Biochemist: The target is 6-phosphogluconolactonase from Kiloniella: MKIVEVKTEDVLYREVVDRTADLLKQEIKSSGRASLILSGGNTPQKYLPALFSIPLDWGKVTITLSDERWVPQEHRDSNEGMIRKCMENYPEAQKAKFISFYFGEKSPVEDANRLERLLIAEAMPFSVALLGMGADGHICSLFPGAVDDEESPKGVCIVNRDAPLHPRISLSYEVVRKLKTPILVLNSSMKVETFYDFRRSGRSTRSPALDELVENQGLIVFQLKSN

The starting minibinder is: MEEEKLTKEEIFEKLGEIQIKREELQERNEKESEEIEEFHKQGGFKDEKEFKLQLRILLSEFLDKMDDLNNQYKKLQKRLKKIEKEEQ

The two are predicted to dock like this:
Amino acid sequence: MKIVEVKTEDVLYREVVDRTADLLKQEIKSSGRASLILSGGNTPQKYLPALFSIPLDWGKVTITLSDERWVPQEHRDSNEGMIRKCMENYPEAQKAKFISFYFGEKSPVEDANRLERLLIAEAMPFSVALLGMGADGHICSLFPGAVDDEESPKGVCIVNRDAPLHPRISLSYEVVRKLKTPILVLNSSMKVETFYDFRRSGRSTRSPALDELVENQGLIVFQLKSN
Amino acid sequence: MEEEKLTKEEIFEKLGEIQIKREELQERNEKESEEIEEFHKQGGFKDEKEFKLQLRILLSEFLDKMDDLNNQYKKLQKRLKKIEKEEQ
């Protein structure tokens, strides 16, 4: 695990963008293609425009998600919808293939089964993943205490149920553990405190997804300096 | 003590209530942490140690409340699964 501390949010986002672009360029050069995992929420909205403005061979990039609310992309809660809105003014970035998590099948399990086949065929192995962490230590939609749908696929993606209104389709714990270059962005003092609190030995409450992530040798943590 | 027998619909309603409470708790934690950070930026705390202590206190309270809600959620999901098996 590599830790990058920065003083300000602006420097944080610039460092994240520059590192992500360099990793994507290296992967395209060495393998002829790259795959990029993006997360939803407020933090990506702050750096995605800058990332999408970077001159890259975007036609060789496949973009997909860390997790998704099981809703159409037009829904206000769609991660895909938010990311596509960030892309709308960047025609070069729009050349990237986008693999959705929502296809409108009869159930989230059917969408997850279709998604798993697409990811294996067209995006894996993943090159770079831009991840966030909740104040409760969750990564993707792998919440502490969440109950997996027993019928979900298990290798690549998982269906997680919360309230009936928004089932989640998420990358699995195994994928998090095996990501080539997961990048974790901690853009607040509280998120930094949460990250280090969950890493303390002997902690009774765990975040299994964060445990998998911190054991990943390729992990890079970009964090805001606490003082 | 065993809880009262709940219908499947009552369990769904309680799960929804817990989800709302978890969202409200996360929103409150975010707001309060921003207030602590802003107070620090204005020189309100004695030193960096005092600032970090306040964040840790807030985090500990938040995680305790989230653990309680998550445990309630797990218990209700177990009961729902049991009811669904009995219906098969």

Structural biologist: All structures and effects here are computed by a prediction model, not measured, and real binding may differ.

Biochemist: With Phe51Trp/Leu55Lys, is binding to the target tightened or loosened?

Structural biologist: Loosened, by the look of the prediction. In the parent, meaning the best design so far, both helix 2 residues rest against target Ser189, and Leu55 also meets Glu193. The variant has no reliable placement, so extra bulk or lost hydrophobic contact is only a possible cause.

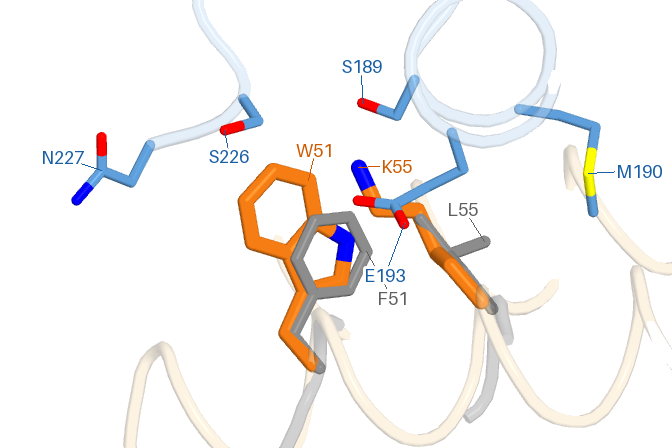
Phe51Trp/Leu55Lys laid onto the parent's pose near target Ser189 and Glu193, with old side chains gray, new ones orange and target residues blue. In every panel, a dashed line is a polar contact in that particular model; the text follows the consensus of the predictions, so the two can differ.

Biochemist: Briefly: Leu59Gln/Tyr73Phe and binding?

Structural biologist: Predicted to impair it. Leu59, in helix 2, lies across the target's Met190, Glu193, Thr194 and Asp197. Glutamine keeps Met190 and hydrogen-bonds to Thr194 and the Ala135 backbone, but loses the acidic pair. Phe73 settles against target Asp162, which tyrosine only grazed. The new hydrogen bonds may not repay the cost of burying a polar group.

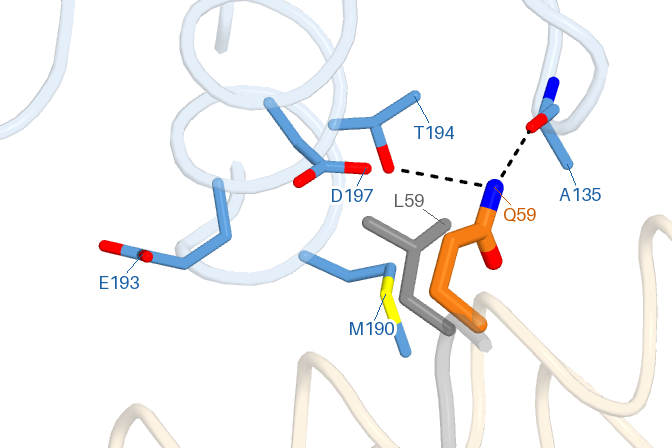
Leu59Gln with target Ala135, Met190, Glu193, Thr194 and Asp197.

Biochemist: Does Glu37Lys/Leu59Ile compromise recognition of the target?

Structural biologist: Yes, predicted recognition is severely compromised, and the model cannot place the binder with confidence. In helix 1, the charge reversal replaces a glutamate that hydrogen-bonds to target Ser189. Isoleucine keeps position 59 hydrophobic but branches nearer the backbone. Either could be responsible.

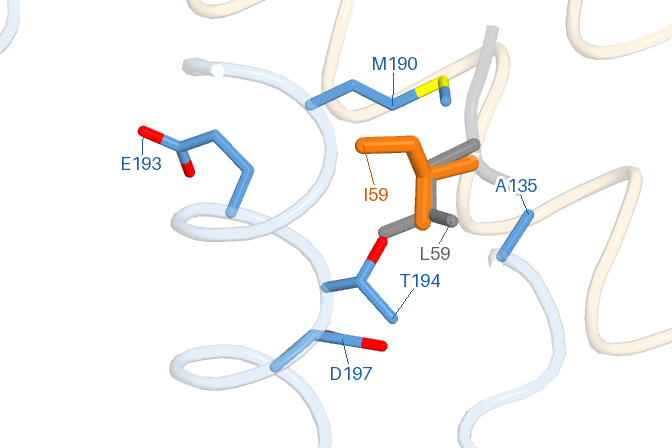
Leu59Ile beside target Met190, Glu193, Thr194 and Asp197.

Biochemist: If Asn29Ser/Asp67Ser were made, would you call the result a stronger or weaker binder?

Structural biologist: Weaker, computationally, with an uncertain pose. Asn29 in helix 1 only brushes target Ala135 and Met190, and Asp67 in helix 2 has no consistent partner, so the contacts don't explain it.

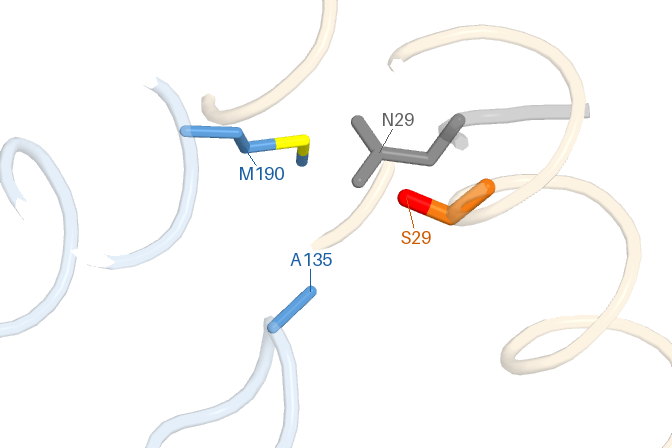
Asn29Ser near target Ala135 and Met190.

Biochemist: In the computational model, does Phe12Arg/Phe51Pro tighten or loosen the complex?

Structural biologist: It loosens the modelled complex. Position 12, in helix 1, trades contact with target Pro164 for a salt bridge to Asp162. Pro51 leaves target Ser189, while binder Glu48 and Leu55 lose contacts too. Proline lacks a backbone NH and may distort helix 2, outweighing gains such as binder Asp64 pairing with target Arg203.

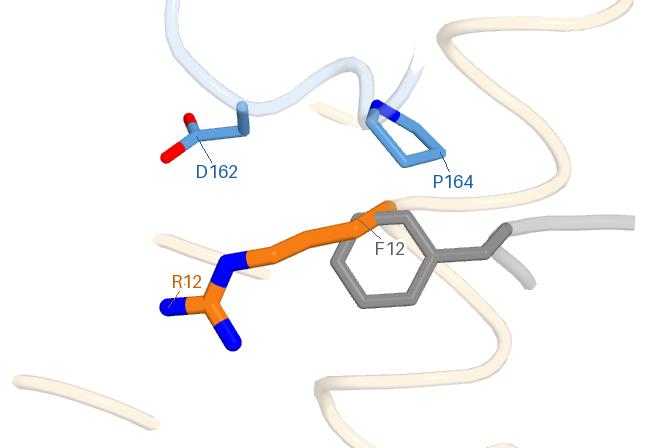
Phe12Arg with target Asp162 and Pro164.

Biochemist: Is binding lost with Asn29Phe/Leu59Lys?

Structural biologist: Yes, predicted binding declines sharply, and no dependable pose emerges. A large ring replaces a side chain that hardly reached the target, and a charge replaces the leucine over target Met190 and Thr194. Nearby acids might seem to invite lysine, but I suspect this spot needs leucine's nonpolar shape.

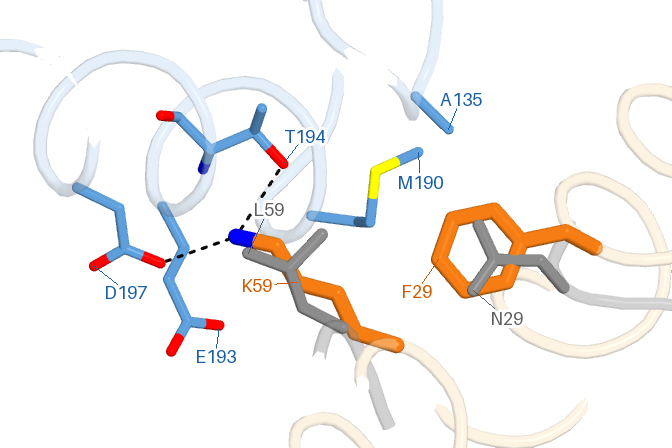
Asn29Phe/Leu59Lys near target Ala135, Met190, Glu193, Thr194 and Asp197.

Biochemist: With Lys52Tyr/Phe62Tyr, is binding tightened or loosened?

Structural biologist: Greatly loosened, going by the model, which leaves the docking unresolved. Both sit in helix 2: Lys52 skims target Glu193 and Ser226, while Phe62 leans on Ala135 and Asp136. The added hydroxyl at 62 may not fit, or losing a positive charge near Glu193 may matter.

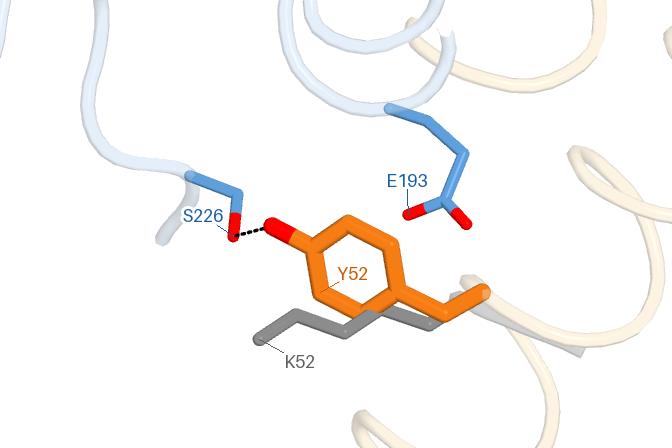
Lys52Tyr near target Glu193 and Ser226.

Biochemist: Briefly: Phe12Lys/Glu48Val and binding?

Structural biologist: A large predicted improvement, so this becomes the parent. Lys12 leaves target Pro164 and only grazes Asp162. Val48, in helix 2, stays against target Asn227 without glutamate's hydrogen bond to its backbone. Binder Glu37 moves its hydrogen bond from target Ser189 to the Met190 backbone, and Leu55 gains Met190, though Leu59 loses Glu193. Better seating around Met190 may explain the gain, but neither edit can be credited alone.

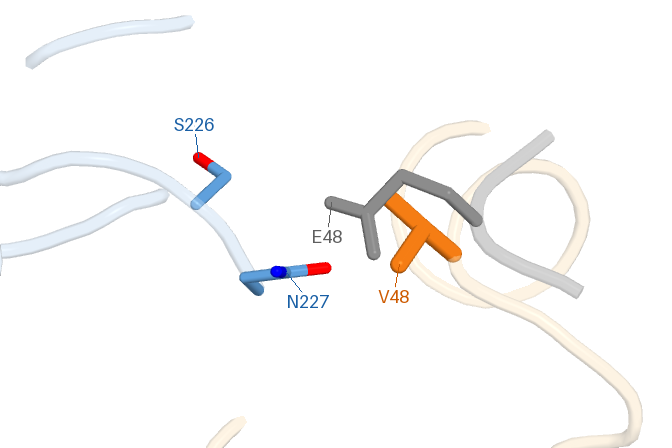
Glu48Val beside target Ser226 and Asn227.

Biochemist: Does Leu15Ile/Phe51Tyr compromise recognition?

Structural biologist: Yes, heavily, in the prediction. Tyr51 hydrogen-bonds to target Ser189, where phenylalanine simply rested, but Ile15 in helix 1 loses leucine's contact with Asp162. Binder Glu37 also lets go of target Ser189 and the Met190 backbone, and Gln19 of Leu165. The new bond apparently cannot offset that weakened hold by helix 1.

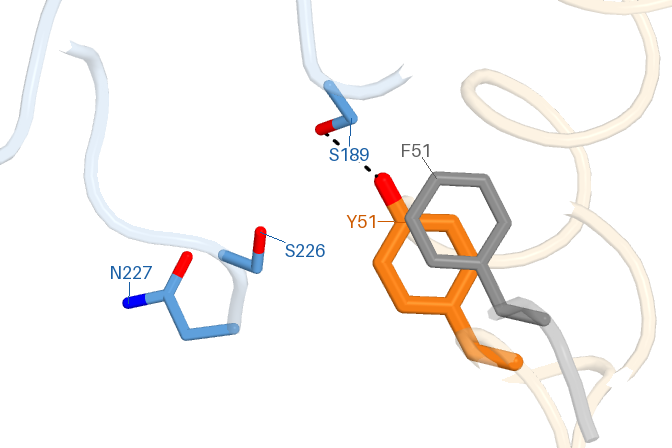
Phe51Tyr with target Ser189, Ser226 and Asn227.

Biochemist: Would Leu55Phe/Arg56Lys make a stronger or weaker binder?

Structural biologist: Much weaker, the model suggests, with no trustworthy placement. Leu55 fits against target Ser189, Met190 and Glu193, where a ring may be too bulky. Neighbouring binder Arg56 forms a salt bridge with Glu193, despite the target's like-charged Arg200 nearby. Lysine keeps the charge but may not reproduce that geometry.

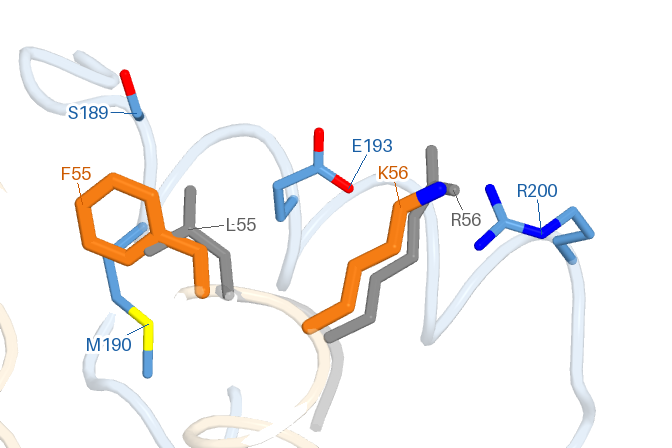
Leu55Phe/Arg56Lys near target Ser189, Met190, Glu193 and Arg200.

Biochemist: In the model, does Phe51Tyr/Leu63Lys tighten or loosen the complex?

Structural biologist: It loosens the modelled complex considerably, leaving the pose in doubt. Phe51's contact with target Ser189 is altered again, and Leu63, in helix 2, normally meets target Phe198. Lysine is plausibly a poor partner for that hydrophobic ring, but Tyr51 also featured in the previous setback, so blame is unclear.

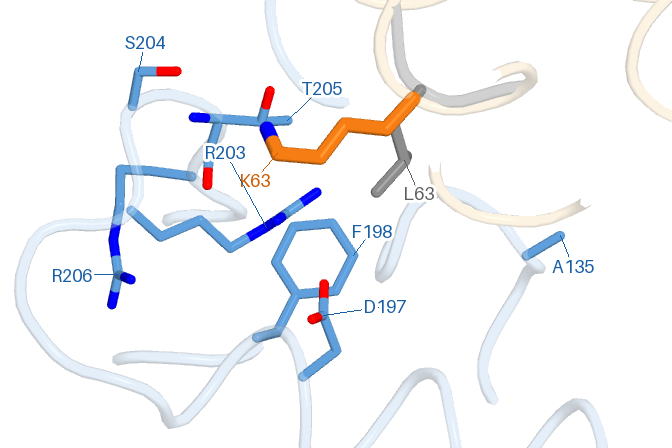
Leu63Lys laid onto the parent's pose near target Phe198, Arg203 and Arg206.

Biochemist: Is binding lost with Leu59Tyr/Lys74Gln?

Structural biologist: Yes, expected binding falls steeply, and the binder finds no convincing position. Tyrosine may overfill leucine's place against target Met190, Thr194 and Asp197. Farther along helix 2, glutamine replaces a lysine that touches target Gly145, which could also contribute.

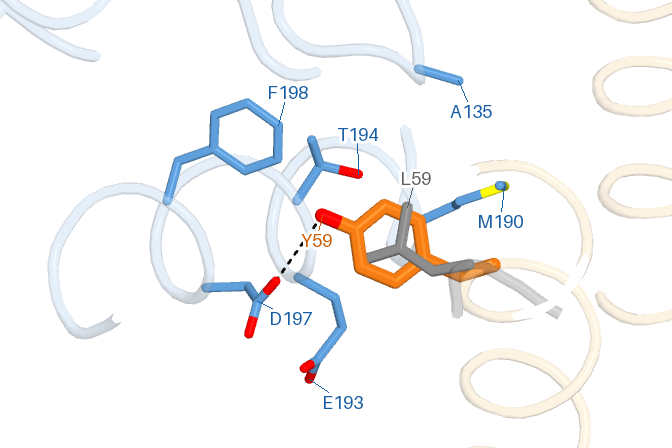
Leu59Tyr beside target Met190, Thr194, Asp197 and Phe198.

Biochemist: With Glu30Met/Leu55Ala, is binding tightened or loosened?

Structural biologist: Seemingly neither in the prediction, so the parent stays. Glu30, in helix 1, scarcely reaches target Asn42, and methionine finds no lasting partner. Ala55 keeps target Met190 and Glu193 but loses Ser189. Binder Ile36 and Glu37 close onto Met190 as Leu58 and Leu59 leave it. Position 55 may tolerate shrinking because its neighbours can rearrange.

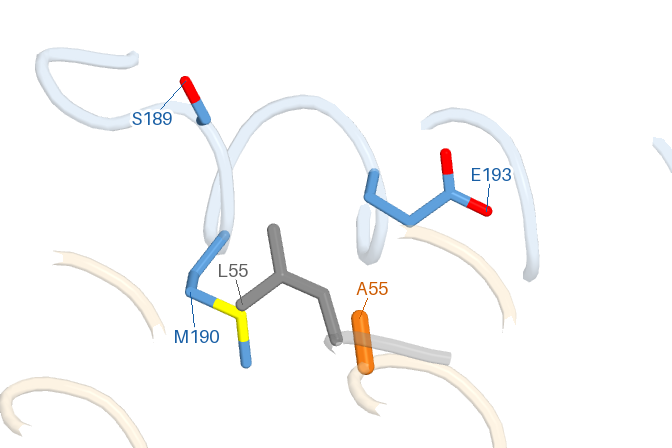
Leu55Ala with target Ser189, Met190 and Glu193.

Biochemist: Briefly: Gln26Thr/Met66Tyr and binding?

Structural biologist: Predicted to improve it, and both edits carry forward. Gln26 in helix 1 gives up its hydrogen bond to target Asp136, with threonine just brushing Ala135. From helix 2, Tyr66 both lies against Asp136 and hydrogen-bonds to it, where methionine made only glancing contact. That handover plausibly helps, since tyrosine offers a broad ring as well as a donor. Binder Glu23 also gains a salt bridge with target Arg161, though Asn70 loses its bond to the Pro144 backbone.

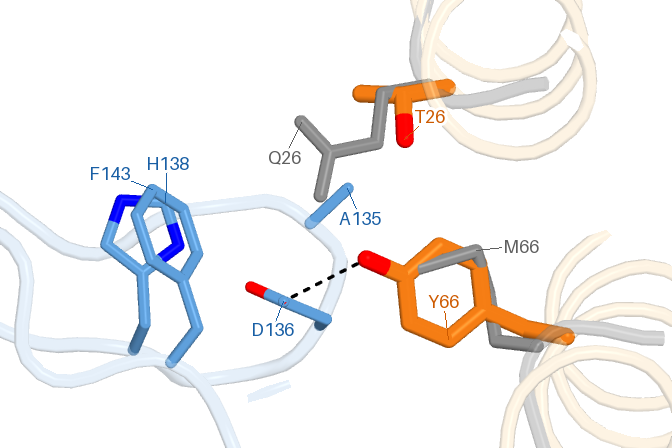
Gln26Thr/Met66Tyr near target Ala135, Asp136, His138 and Phe143.

Biochemist: Does Lys14Arg/Gln19Asn compromise recognition?

Structural biologist: No, predicted recognition is about the same, and the parent is kept. Both are in helix 1, where neither residue at 14 engages the target steadily. Asn19 retains glutamine's hydrogen bond to the target's Arg161 backbone and its Leu165 contact, trading side-chain packing with Arg161 for a bond to the Asp162 backbone. Either amide seems to suit this loop.

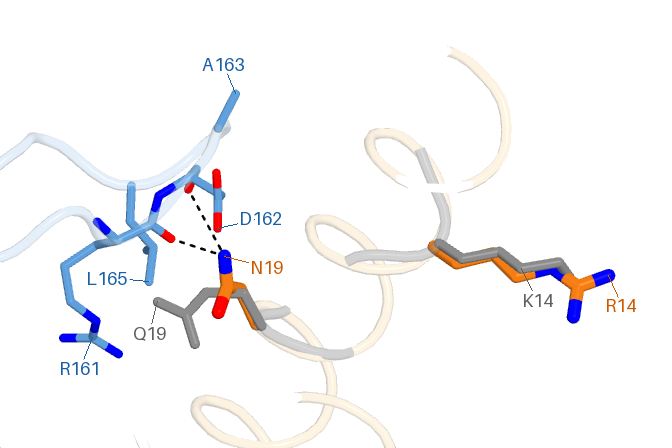
Lys14Arg/Gln19Asn with target Arg161, Asp162, Ala163 and Leu165.

Biochemist: Which design is best overall?

Structural biologist: The one carrying Phe12Lys/Gln26Thr/Glu48Val/Met66Tyr, predicted to bind far better than the start, with a confidently modelled interface: MEEEKLTKEEIKEKLGEIQIKREELTERNEKESEEIEEFHKQGGFKDVKEFKLQLRILLSEFLDKYDDLNNQYKKLQKRLKKIEKEEQ

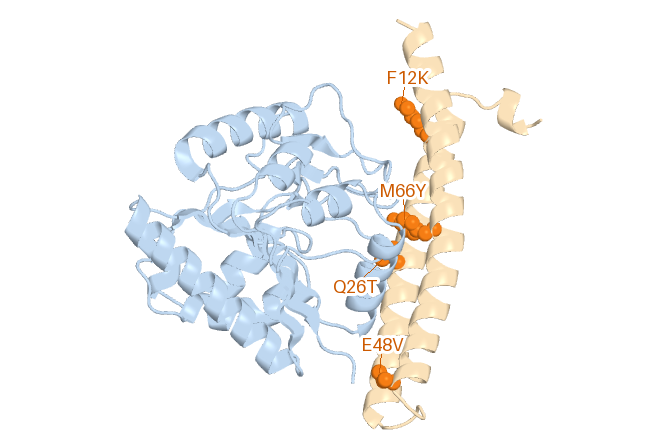
The final complex, target pale blue and binder pale orange, with side chains that differ from the start as orange spheres.

Biochemist: What does this target want from a binder?

Structural biologist: The predictions favor a hydrophobic stripe along binder helix 2. Phe51, Leu55, Leu58 and Leu59 cover the target helix from Ser189 to Asp197, Leu63 meets Phe198, Phe62 meets Ala135 and Asp136, and Val48 touches the target's chain end.

Around that stripe, they favor well-placed polar partners: binder Tyr66 for target Asp136, Glu37 for the Ser189 and Met190 backbone, and an amide at 19 for the Arg161 backbone. Salt bridges join binder Glu23, Arg56 and Asp67 to target Arg161, Glu193 and Arg206, respectively.

They argue against lysine within the stripe, proline at 51, and extra bulk at 51, 55, 59 or 62. Every variant replacing Phe51 or Leu59 fares worse, even with a similar side chain or new hydrogen bonds, whereas alanine at 55 appears tolerated. Because all edits come in pairs, these preferences remain inferences.